The starting design was a 123-residue nanobody modelled against YvoA, an HTH-type transcriptional repressor from Eubacteriales. It sat across a pair of target strands, the turn between them and a neighbouring helix, using all three CDRs and part of its framework. All structures and binding outcomes described here were computed, not measured. Residues are numbered sequentially along each chain rather than by an antibody scheme.

Target sequence: MFSLRLQGGIPLSEQLEARIAELIIGGEMAENEKLPAVREVAKALTINPNTVQKTYRQLEQRGLIYSLPGKGSYVAERSQYSSAVLEKATEEFCKAVEDGVKSGLTGEMMKAAVDAVINKEGKV

Starting nanobody: EVQLVESGGGLVQPGGSLTLSCAASGFTFSNKNSAWYRQAPGKKRELVAGITSTGITHYMDSVKGRFTISRDNAKNSVYLQMNSLRAEDTAVYYCATWLNLDDGDDDEDNLLWGQGTLVTVSS

In silico complex, binder last:
């Protein structure tokens, strides 16, 4: 069952979604692993089942899980959620590039920043 | 009336192909996940393939690469393209969906079911 400390001021569904996404992307949940039923999570966390349902729909929209009528919800296969992760990351990266252009960053400056970040992370 | 209606079943030789269709009526289909199930004589009904409202698909291992589930929200329809059919694929095929948006529910009794369409694979 998910372990989660909920905080005020942020929608519960967003907090739960972020935590489950971390577990999936970080590999702590295996592909095709069954998620707990909505009612089980709601009971364990003492929250409205509609909040859990919204969370699962949000994760499914991102391609991180899939739900099968009559069988429940499951972690998407790595190829699928790696693709979903890349699409989301690319979208956010493009937004940052757009903001950088508006702020006066040149293509050369942005390429240098990318290289610097990649070298710091130890990527090949 | 709220219903699912399957069509496209029939008799086909091994290695052949069929396309099953499932038409939904009486409810908003575009935001529902759907699935195809099948039941062979004397066996329990089993999941064949599923498709989310956003188009993510899942298949049982024995049909991967041979069957393709798809949806057309403009026609309120779900399809199952079945290729390279085998005798073991002989079954009544049922379309199923949630009427309520209760994703993560694993109770088949809460699903809307069609009446089924028979697929027979015989040499």
């Amino acid at each position: 069952m998910f372990s989660l400390r909920l905080q005020g001021g942020i929608p519960l569904s967003e907090q739960l979604e972020a935590r489950i996404a971390e577990l999936i992307i970080g590999g702590e949940m295996a592909e095709n692993e069954k998620l707990p039923a909505v009612r089980e999570v709601a009971k364990a966390l003492t929250i409205n089942p509609n909040t859990v349902q919204k969370t699962y729909r949000q994760l499914e929209q991102r391609g991180l899980i899939y739900s099968l009528p009559g069988k429940g919800s499951y972690v998407a296969e790595r190829s699928q959620y790696s693709s979903a992760v890349l699409e989301k990351a690319t979208e956010e990266f493009c937004k940052a590039v757009e903001d950088g252009v508006k702020s006066g960053l040149t293509g050369e400056m942005m390429k240098a920043a990318v290289d610097a970040v990649i070298n710091k992370e130890g990527k090949v | 009336e709220v219903q699912l209606v399957e069509s496209g079943g029939g008799l086909v030789q091994p290695g052949g192909s069929l396309t099953l269709s499932c038409a939904a009526s009486g409810f908003t289909f575009s935001n529902k996940n759907s699935a195809w199930y099948r039941q062979a004589p004397g066996k329990k009904r089993e999941l064949v393939a599923g498709i989310t409202s956003t188009g993510i698909t899942h298949y049982m291992d024995s049909v991967k690469g041979r069957f393709t589930i798809s949806r057309d929200n403009a026609k309120n329809s779900v399809y199952l393209q079945m290729n390279s059919l085998r005798a073991e694929d002989t079954a009544v095929y049922y379309c199923a969906t949630w009427l309520n948006l209760d994703d993560g529910d694993d109770d088949e009794d809460n699903l809307l079911w069609g009446q089924g369409t028979l697929v027979t694979v015989s040499s």

The target's turn, Pro69 to Lys71, lay among binder residues Ala35, Tyr37, Leu47, Trp98 and Leu111. CDR1 reached target Glu60 and Ser67, while CDR2 covered the area around target Tyr66. The acidic CDR3 formed salt bridges with target Lys34, Arg57 and Lys71. Each mutant was made from, and compared with, the best design so far, called the parent.

Changing binder Asn33 to Asp in CDR1 gave a predicted loss. Asn33 had hydrogen-bonded to target Glu60 and the backbone of Ser67, and rested against Pro69. The mutant could not be placed reliably, but Asp lacks the amide hydrogen-bond donor and would put a negative charge beside Glu60, which probably accounted for the result.

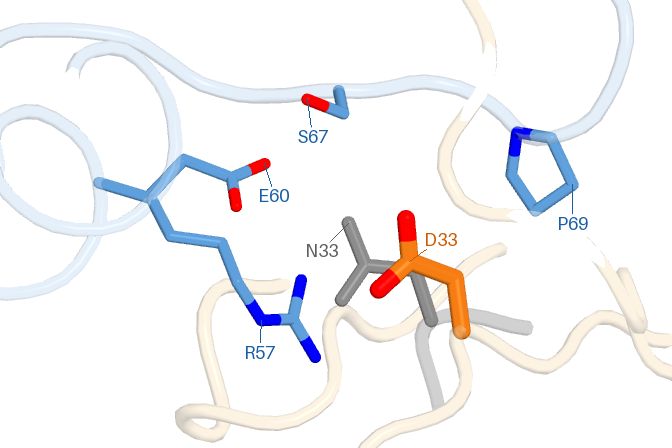
Binder Asn33 (gray) to Asp (orange), with target Arg57, Glu60, Ser67 and Pro69 in blue. Dashes in these pictures mark polar contacts in a single prediction; a bond that most other predictions lack is treated as absent in the text.

With binder Glu108 mutated to Asp in CDR3, predicted binding was weaker. Glu108 had lain against target Gly70 and formed a salt bridge with Lys71. Asp keeps the charge but is one methylene shorter, so it may have lacked the reach for these contacts, although its model was too uncertain to show this.

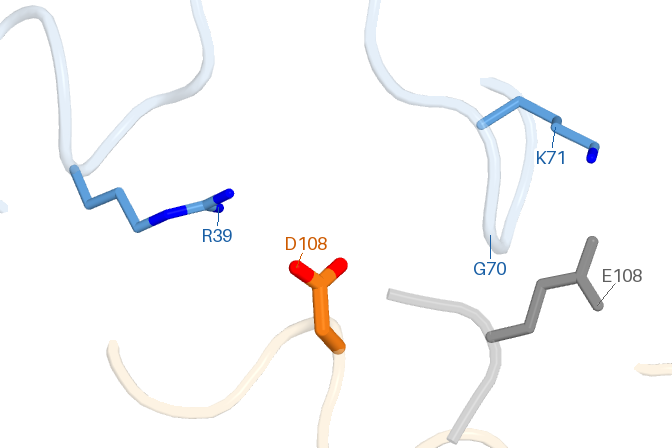
Glu108 to Asp, overlaid on the parent's pose, with target Arg39, Gly70 and Lys71.

Binder Glu108 to Arg was predicted to destabilize the complex. No dependable structure emerged, but the charge reversal would replace the salt bridge to target Lys71 with repulsion. Together with the Asp mutant, this suggested that the position needed both the charge and the length of Glu.

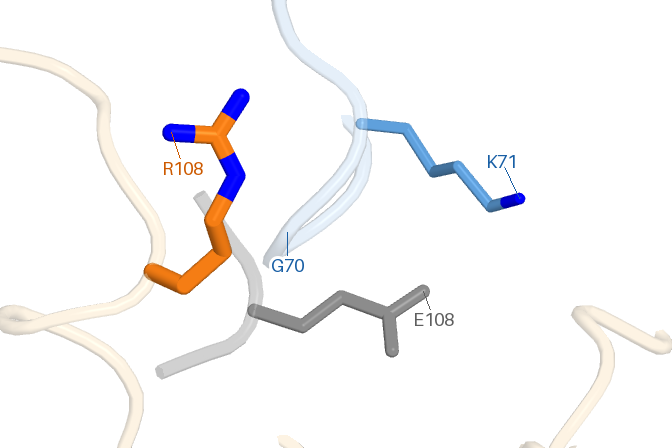
Glu108 to Arg beside target Gly70 and Lys71.

The CDR3 mutant carrying Asp106 to Asn was expected to be a weaker binder. Asp106 had paired with target Lys34 and touched Lys71. Asn is nearly the same shape but neutral, so loss of charge attraction was the likeliest cause, though the new contacts could not be established.

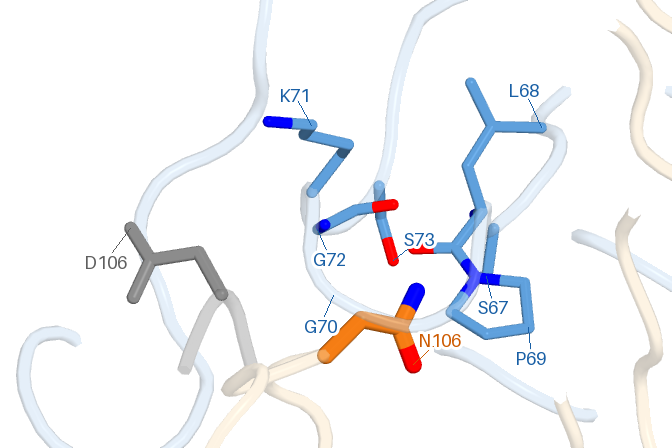
Asp106 to Asn, overlaid on the parent's pose, with target Ser67 through Ser73.

Combining Asp102 to His with Leu111 to Trp, both in CDR3, produced a predicted loss. Asp102 had only grazed target Gln53, whereas Leu111 had rested on Pro69 and Gly70 of the turn. An indole may have crowded the turn, or removing an acid may have disturbed the loop. The placement was uncertain, and the two effects could not be separated.

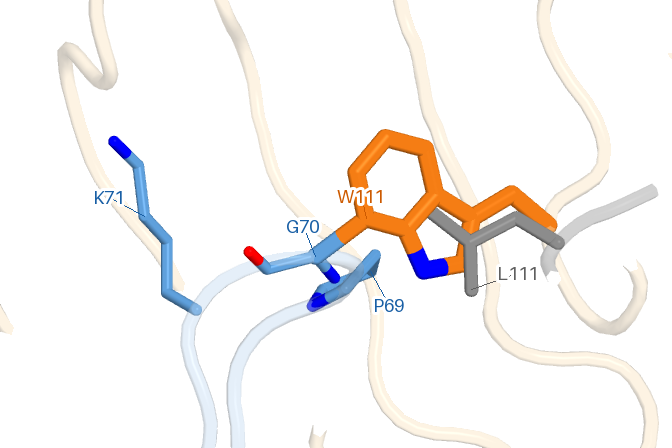
Leu111 to Trp with target Pro69, Gly70 and Lys71.

Mutation of Thr52 to Tyr in CDR2 weakened predicted binding. The small Thr side chain had fitted against target Glu60 and Tyr66. The mutant gave no trustworthy pose, but a plausible reading was that this space could not accommodate an aromatic ring.

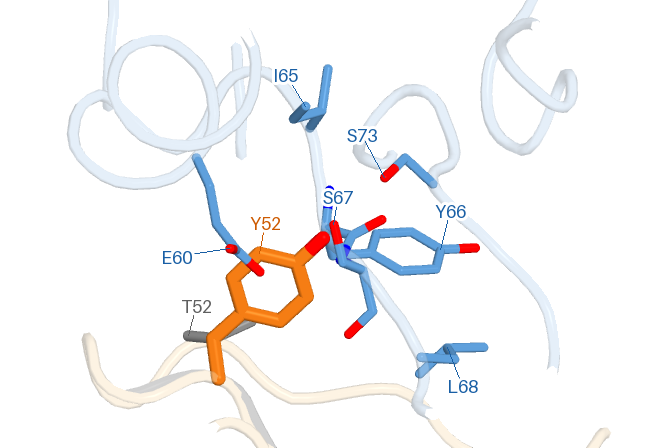
Thr52 to Tyr, overlaid on the parent's pose, near target Glu60, Tyr66 and Ser67.

For binder Asp106 to Gln, predicted binding was weaker, and the starting design remained the parent. Gln is longer than Asn but equally unable to form the salt bridge with target Lys34. Its position was unresolved, yet losses with both amides pointed to a need for the negative charge.

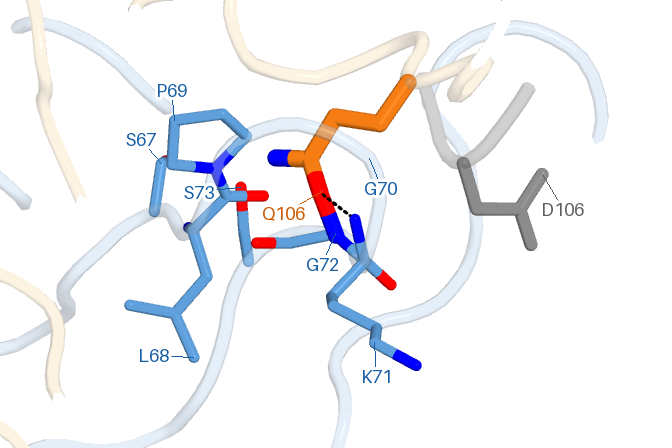
Asp106 to Gln with the target segment from Ser67 to Ser73.

Ile56 to Gln in CDR2, together with Gly104 to Phe in CDR3, gave a large predicted gain. Ile56 had touched target Gly63 and Gln80, while Gln56 lay against Tyr66 and Gln80. Gly104 had offered a backbone hydrogen bond to target Ser73, whereas Phe104 set its ring against target Tyr56, Arg57 and Ser67. Elsewhere, binder Trp98 lost contact with target Leu68, and an unfavourable approach of binder Asp103 to target Glu60 disappeared. Filling the space between helix and strand with a ring may have helped, but this mutant alone could not apportion the gain. Both mutations were carried forward in the new parent.

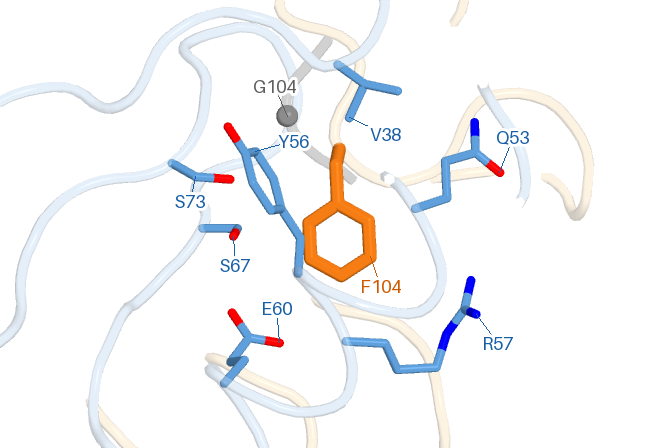
Gly104 to Phe among target Gln53, Tyr56, Arg57, Ser67 and Ser73.

Binder Phe104 to His resulted in a predicted loss. His stayed against target Tyr56, touched Glu60 and hydrogen-bonded to Ser67, but no longer lay along Arg57. Binder Thr52 also lost its contact with target Glu60. The new hydrogen bond apparently did not compensate for a smaller, more polar ring.

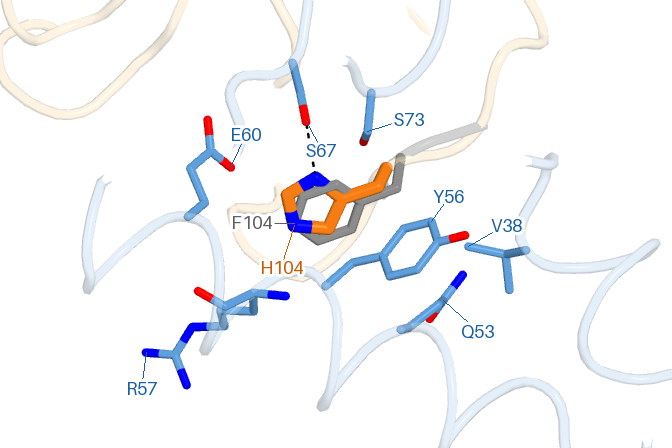
Phe104 to His with target Tyr56, Arg57, Glu60 and Ser67.

The mutant combining Phe104 to Gly and Leu111 to Ile in CDR3 was expected to be a much weaker binder. Gly removed the ring that had met target Tyr56, Arg57 and Ser67, while Ile altered the branching of the side chain beside Pro69 and Gly70. Losing the ring was the larger chemical change, but neither mutation was tested alone, and no reliable complex was obtained.

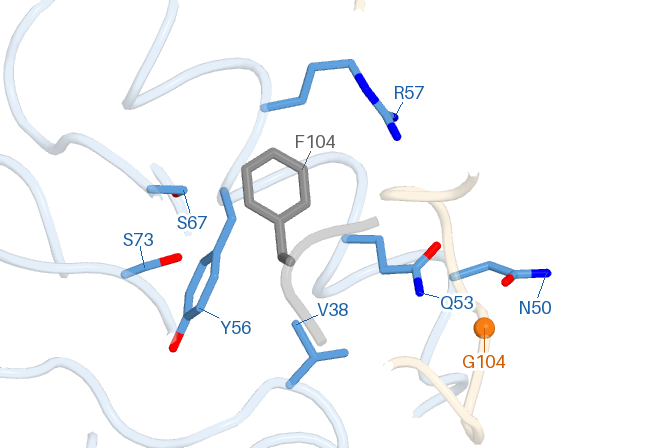
Phe104 to Gly, overlaid on the parent's pose, with target Tyr56, Arg57 and Ser67.

Binder Thr52 to Phe was predicted to destabilize the complex severely. Thr52 had still been nestled against target Glu60 and Tyr66, and its replacement could not be located with confidence. Since Tyr had also given a loss here, ring bulk seemed a likelier problem than the presence or absence of a hydroxyl.

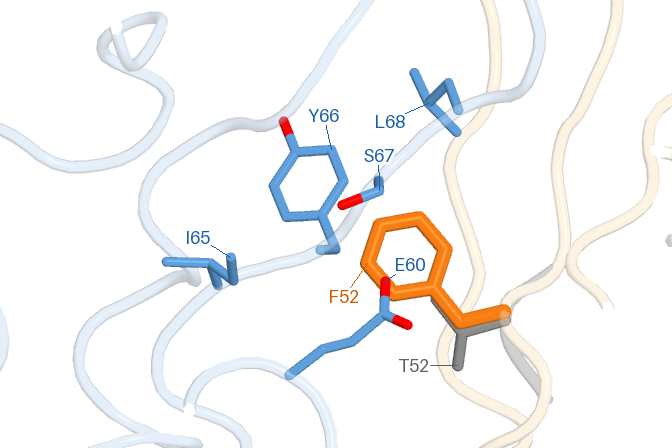
Thr52 to Phe, overlaid on the parent's pose, near target Glu60, Tyr66 and Leu68.

Changing binder Gln56 to Arg made predicted binding far weaker. The neutral Gln had rested on target Tyr66 and Gln80. A long, charged side chain may have been costly to bury there, although without a credible model of the mutant the contacts did not settle the cause.

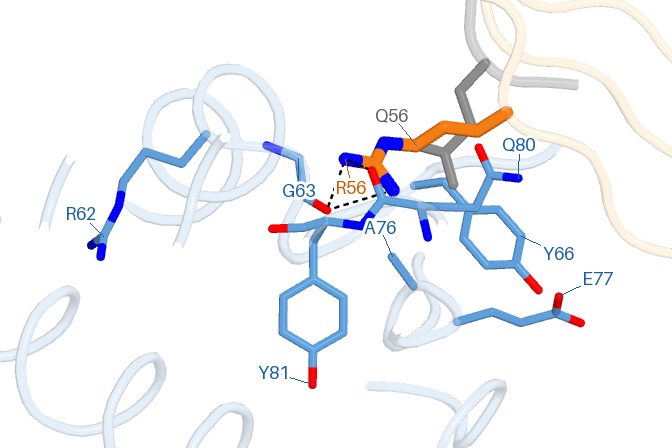
Gln56 to Arg with target Arg62, Tyr66, Glu77 and Gln80.

His58 to Trp in CDR2, paired with Asp106 to Ser in CDR3, brought a large predicted loss. His58 had lain against target Tyr66 and Leu68, where Trp may have been too bulky. Ser could not keep the salt bridge to target Lys34, consistent with the earlier losses at binder position 106. The binding mode was uncertain, as was each mutation's share.

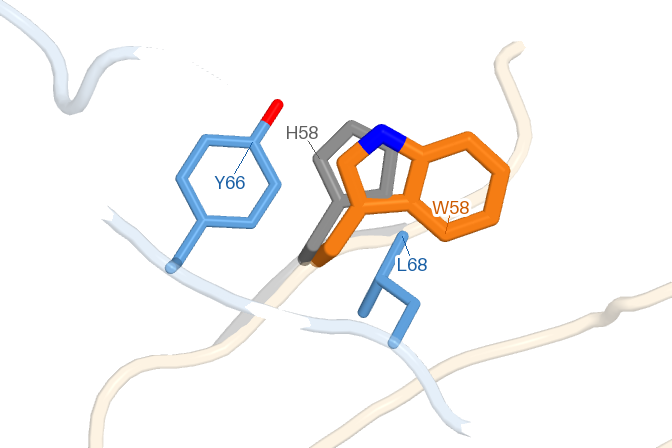
His58 to Trp, overlaid on the parent's pose, with target Tyr66 and Leu68.

With binder His58 changed to Tyr and Phe104 to Asp, predicted binding was much weaker. The first mutation enlarged the ring beside target Tyr66 and Leu68, and the second replaced the ring against target Tyr56, Arg57 and Ser67 with a small acid. No clear pose resulted, and the pair did not reveal whether Tyr58 itself was tolerated.

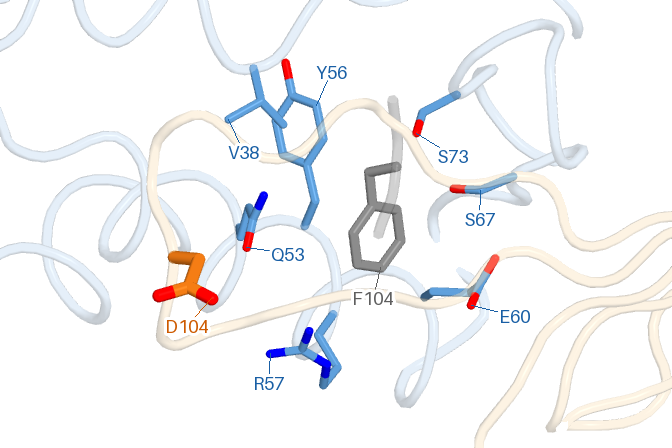
Phe104 to Asp, overlaid on the parent's pose, with target Tyr56, Arg57, Glu60 and Ser67.

Binder Phe104 to Asp on its own caused a large predicted loss. Asp104 formed a salt bridge with target Arg39 but gave up the contacts of the ring. Binder Asp105 gained a contact with target Gly72, while binder Thr52, Trp98 and Asp106 lost theirs with target Glu60, Ser67 and Lys34, respectively. The new charge pair seemed a poor substitute for aromatic packing, and this mutation could have sufficed to explain the preceding result.

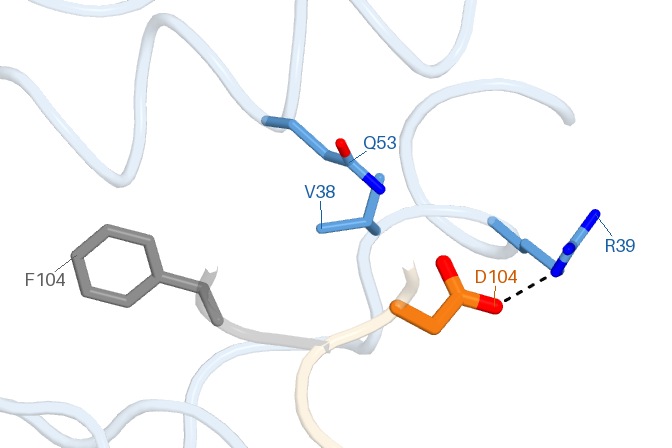
Phe104 to Asp, with the parent overlaid on the mutant's pose, near target Val38, Arg39 and Gln53.

Binder Gln56 to Tyr was predicted to stabilize the complex. Tyr kept the contacts with target Tyr66 and Gln80, extended to Ala76 and hydrogen-bonded to the backbone of Glu77. Its larger, less polar surface probably covered this patch better than the amide had. This mutant became the parent.

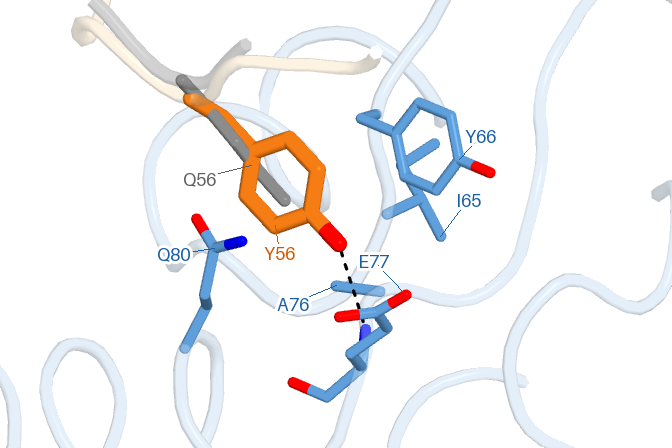
Gln56 to Tyr with target Tyr66, Ala76, Glu77 and Gln80.

Mutating Ser34 to Met in CDR1 yielded a predicted gain. Both residues made only marginal contact with target Pro69, so direct interactions did not explain it. New hydrogen bonds appeared in CDR3, from the backbone of Asp103 to target Gln53 and between the backbones of Asp105 and target Gly70. Met34 may therefore have acted indirectly, by influencing how that loop sat. It was retained in the parent.

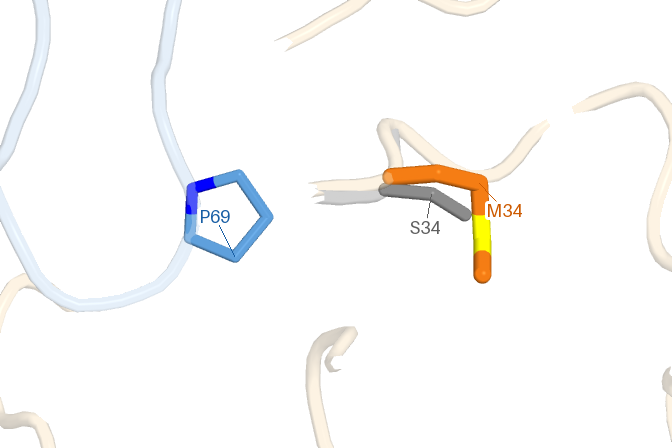
Ser34 to Met with target Pro69.

Binder Tyr56 to Met left predicted binding essentially unchanged, and the parent was kept. Met preserved the contacts with target Tyr66 and Gln80 but lacked the Ala76 contact and the hydrogen bond to Glu77. This suggested that a long, largely nonpolar side chain mattered more here than the hydrogen bond.

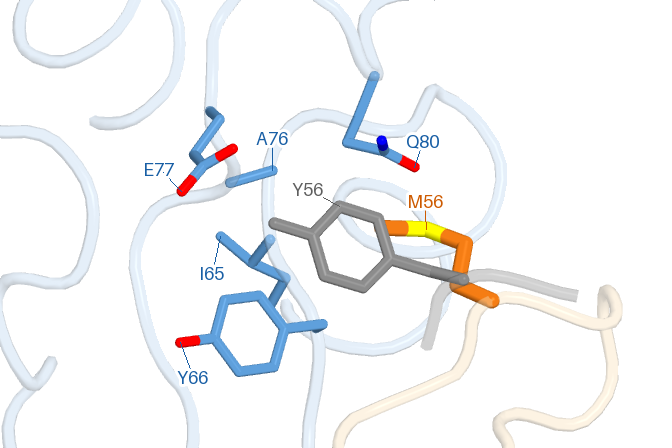
Binder Tyr56 to Met with target Tyr66, Ala76, Glu77 and Gln80.

The best design overall differed from the start by Ser34 to Met, Ile56 to Tyr and Gly104 to Phe. It was expected to be a far stronger binder than the starting nanobody, and its interface was modelled with confidence.

Final nanobody: EVQLVESGGGLVQPGGSLTLSCAASGFTFSNKNMAWYRQAPGKKRELVAGITSTGYTHYMDSVKGRFTISRDNAKNSVYLQMNSLRAEDTAVYYCATWLNLDDFDDDEDNLLWGQGTLVTVSS

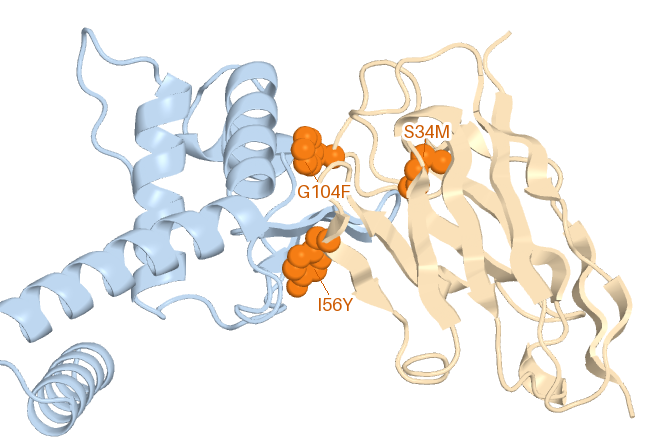
The whole final complex, with the target in pale blue, the binder in pale orange and side chains that differ from the start as orange spheres.

Taken together, the predictions favoured a binder that enclosed the target's Pro69 to Lys71 turn and placed sizeable, uncharged side chains on the nearby surfaces. At binder position 104 they favoured Phe, lying against target Gln53, Tyr56, Arg57 and Ser67, over polar or acidic alternatives. At binder position 56, Tyr or Met suited the patch formed by target Tyr66 and Gln80, while Gln was less favourable and Arg much less so. Met was preferred to Ser at binder position 34, perhaps as support for CDR3. Binder Ala35, Tyr37, Leu47 and Trp98 lined the turn but were never varied, and His58 and Leu111 were changed only in pairs, so their individual requirements remained open.

Among the polar contacts, the predictions favoured keeping binder Asn33 as a hydrogen-bond partner for target Glu60 and Ser67, Asp106 as an acid facing target Lys34 and Arg39, and Glu108 with its full reach to target Lys71. They argued against an acid at binder position 33 or 104, an aromatic ring in place of the small Thr52, neutralizing Asp106, and shortening Glu108 or reversing its charge.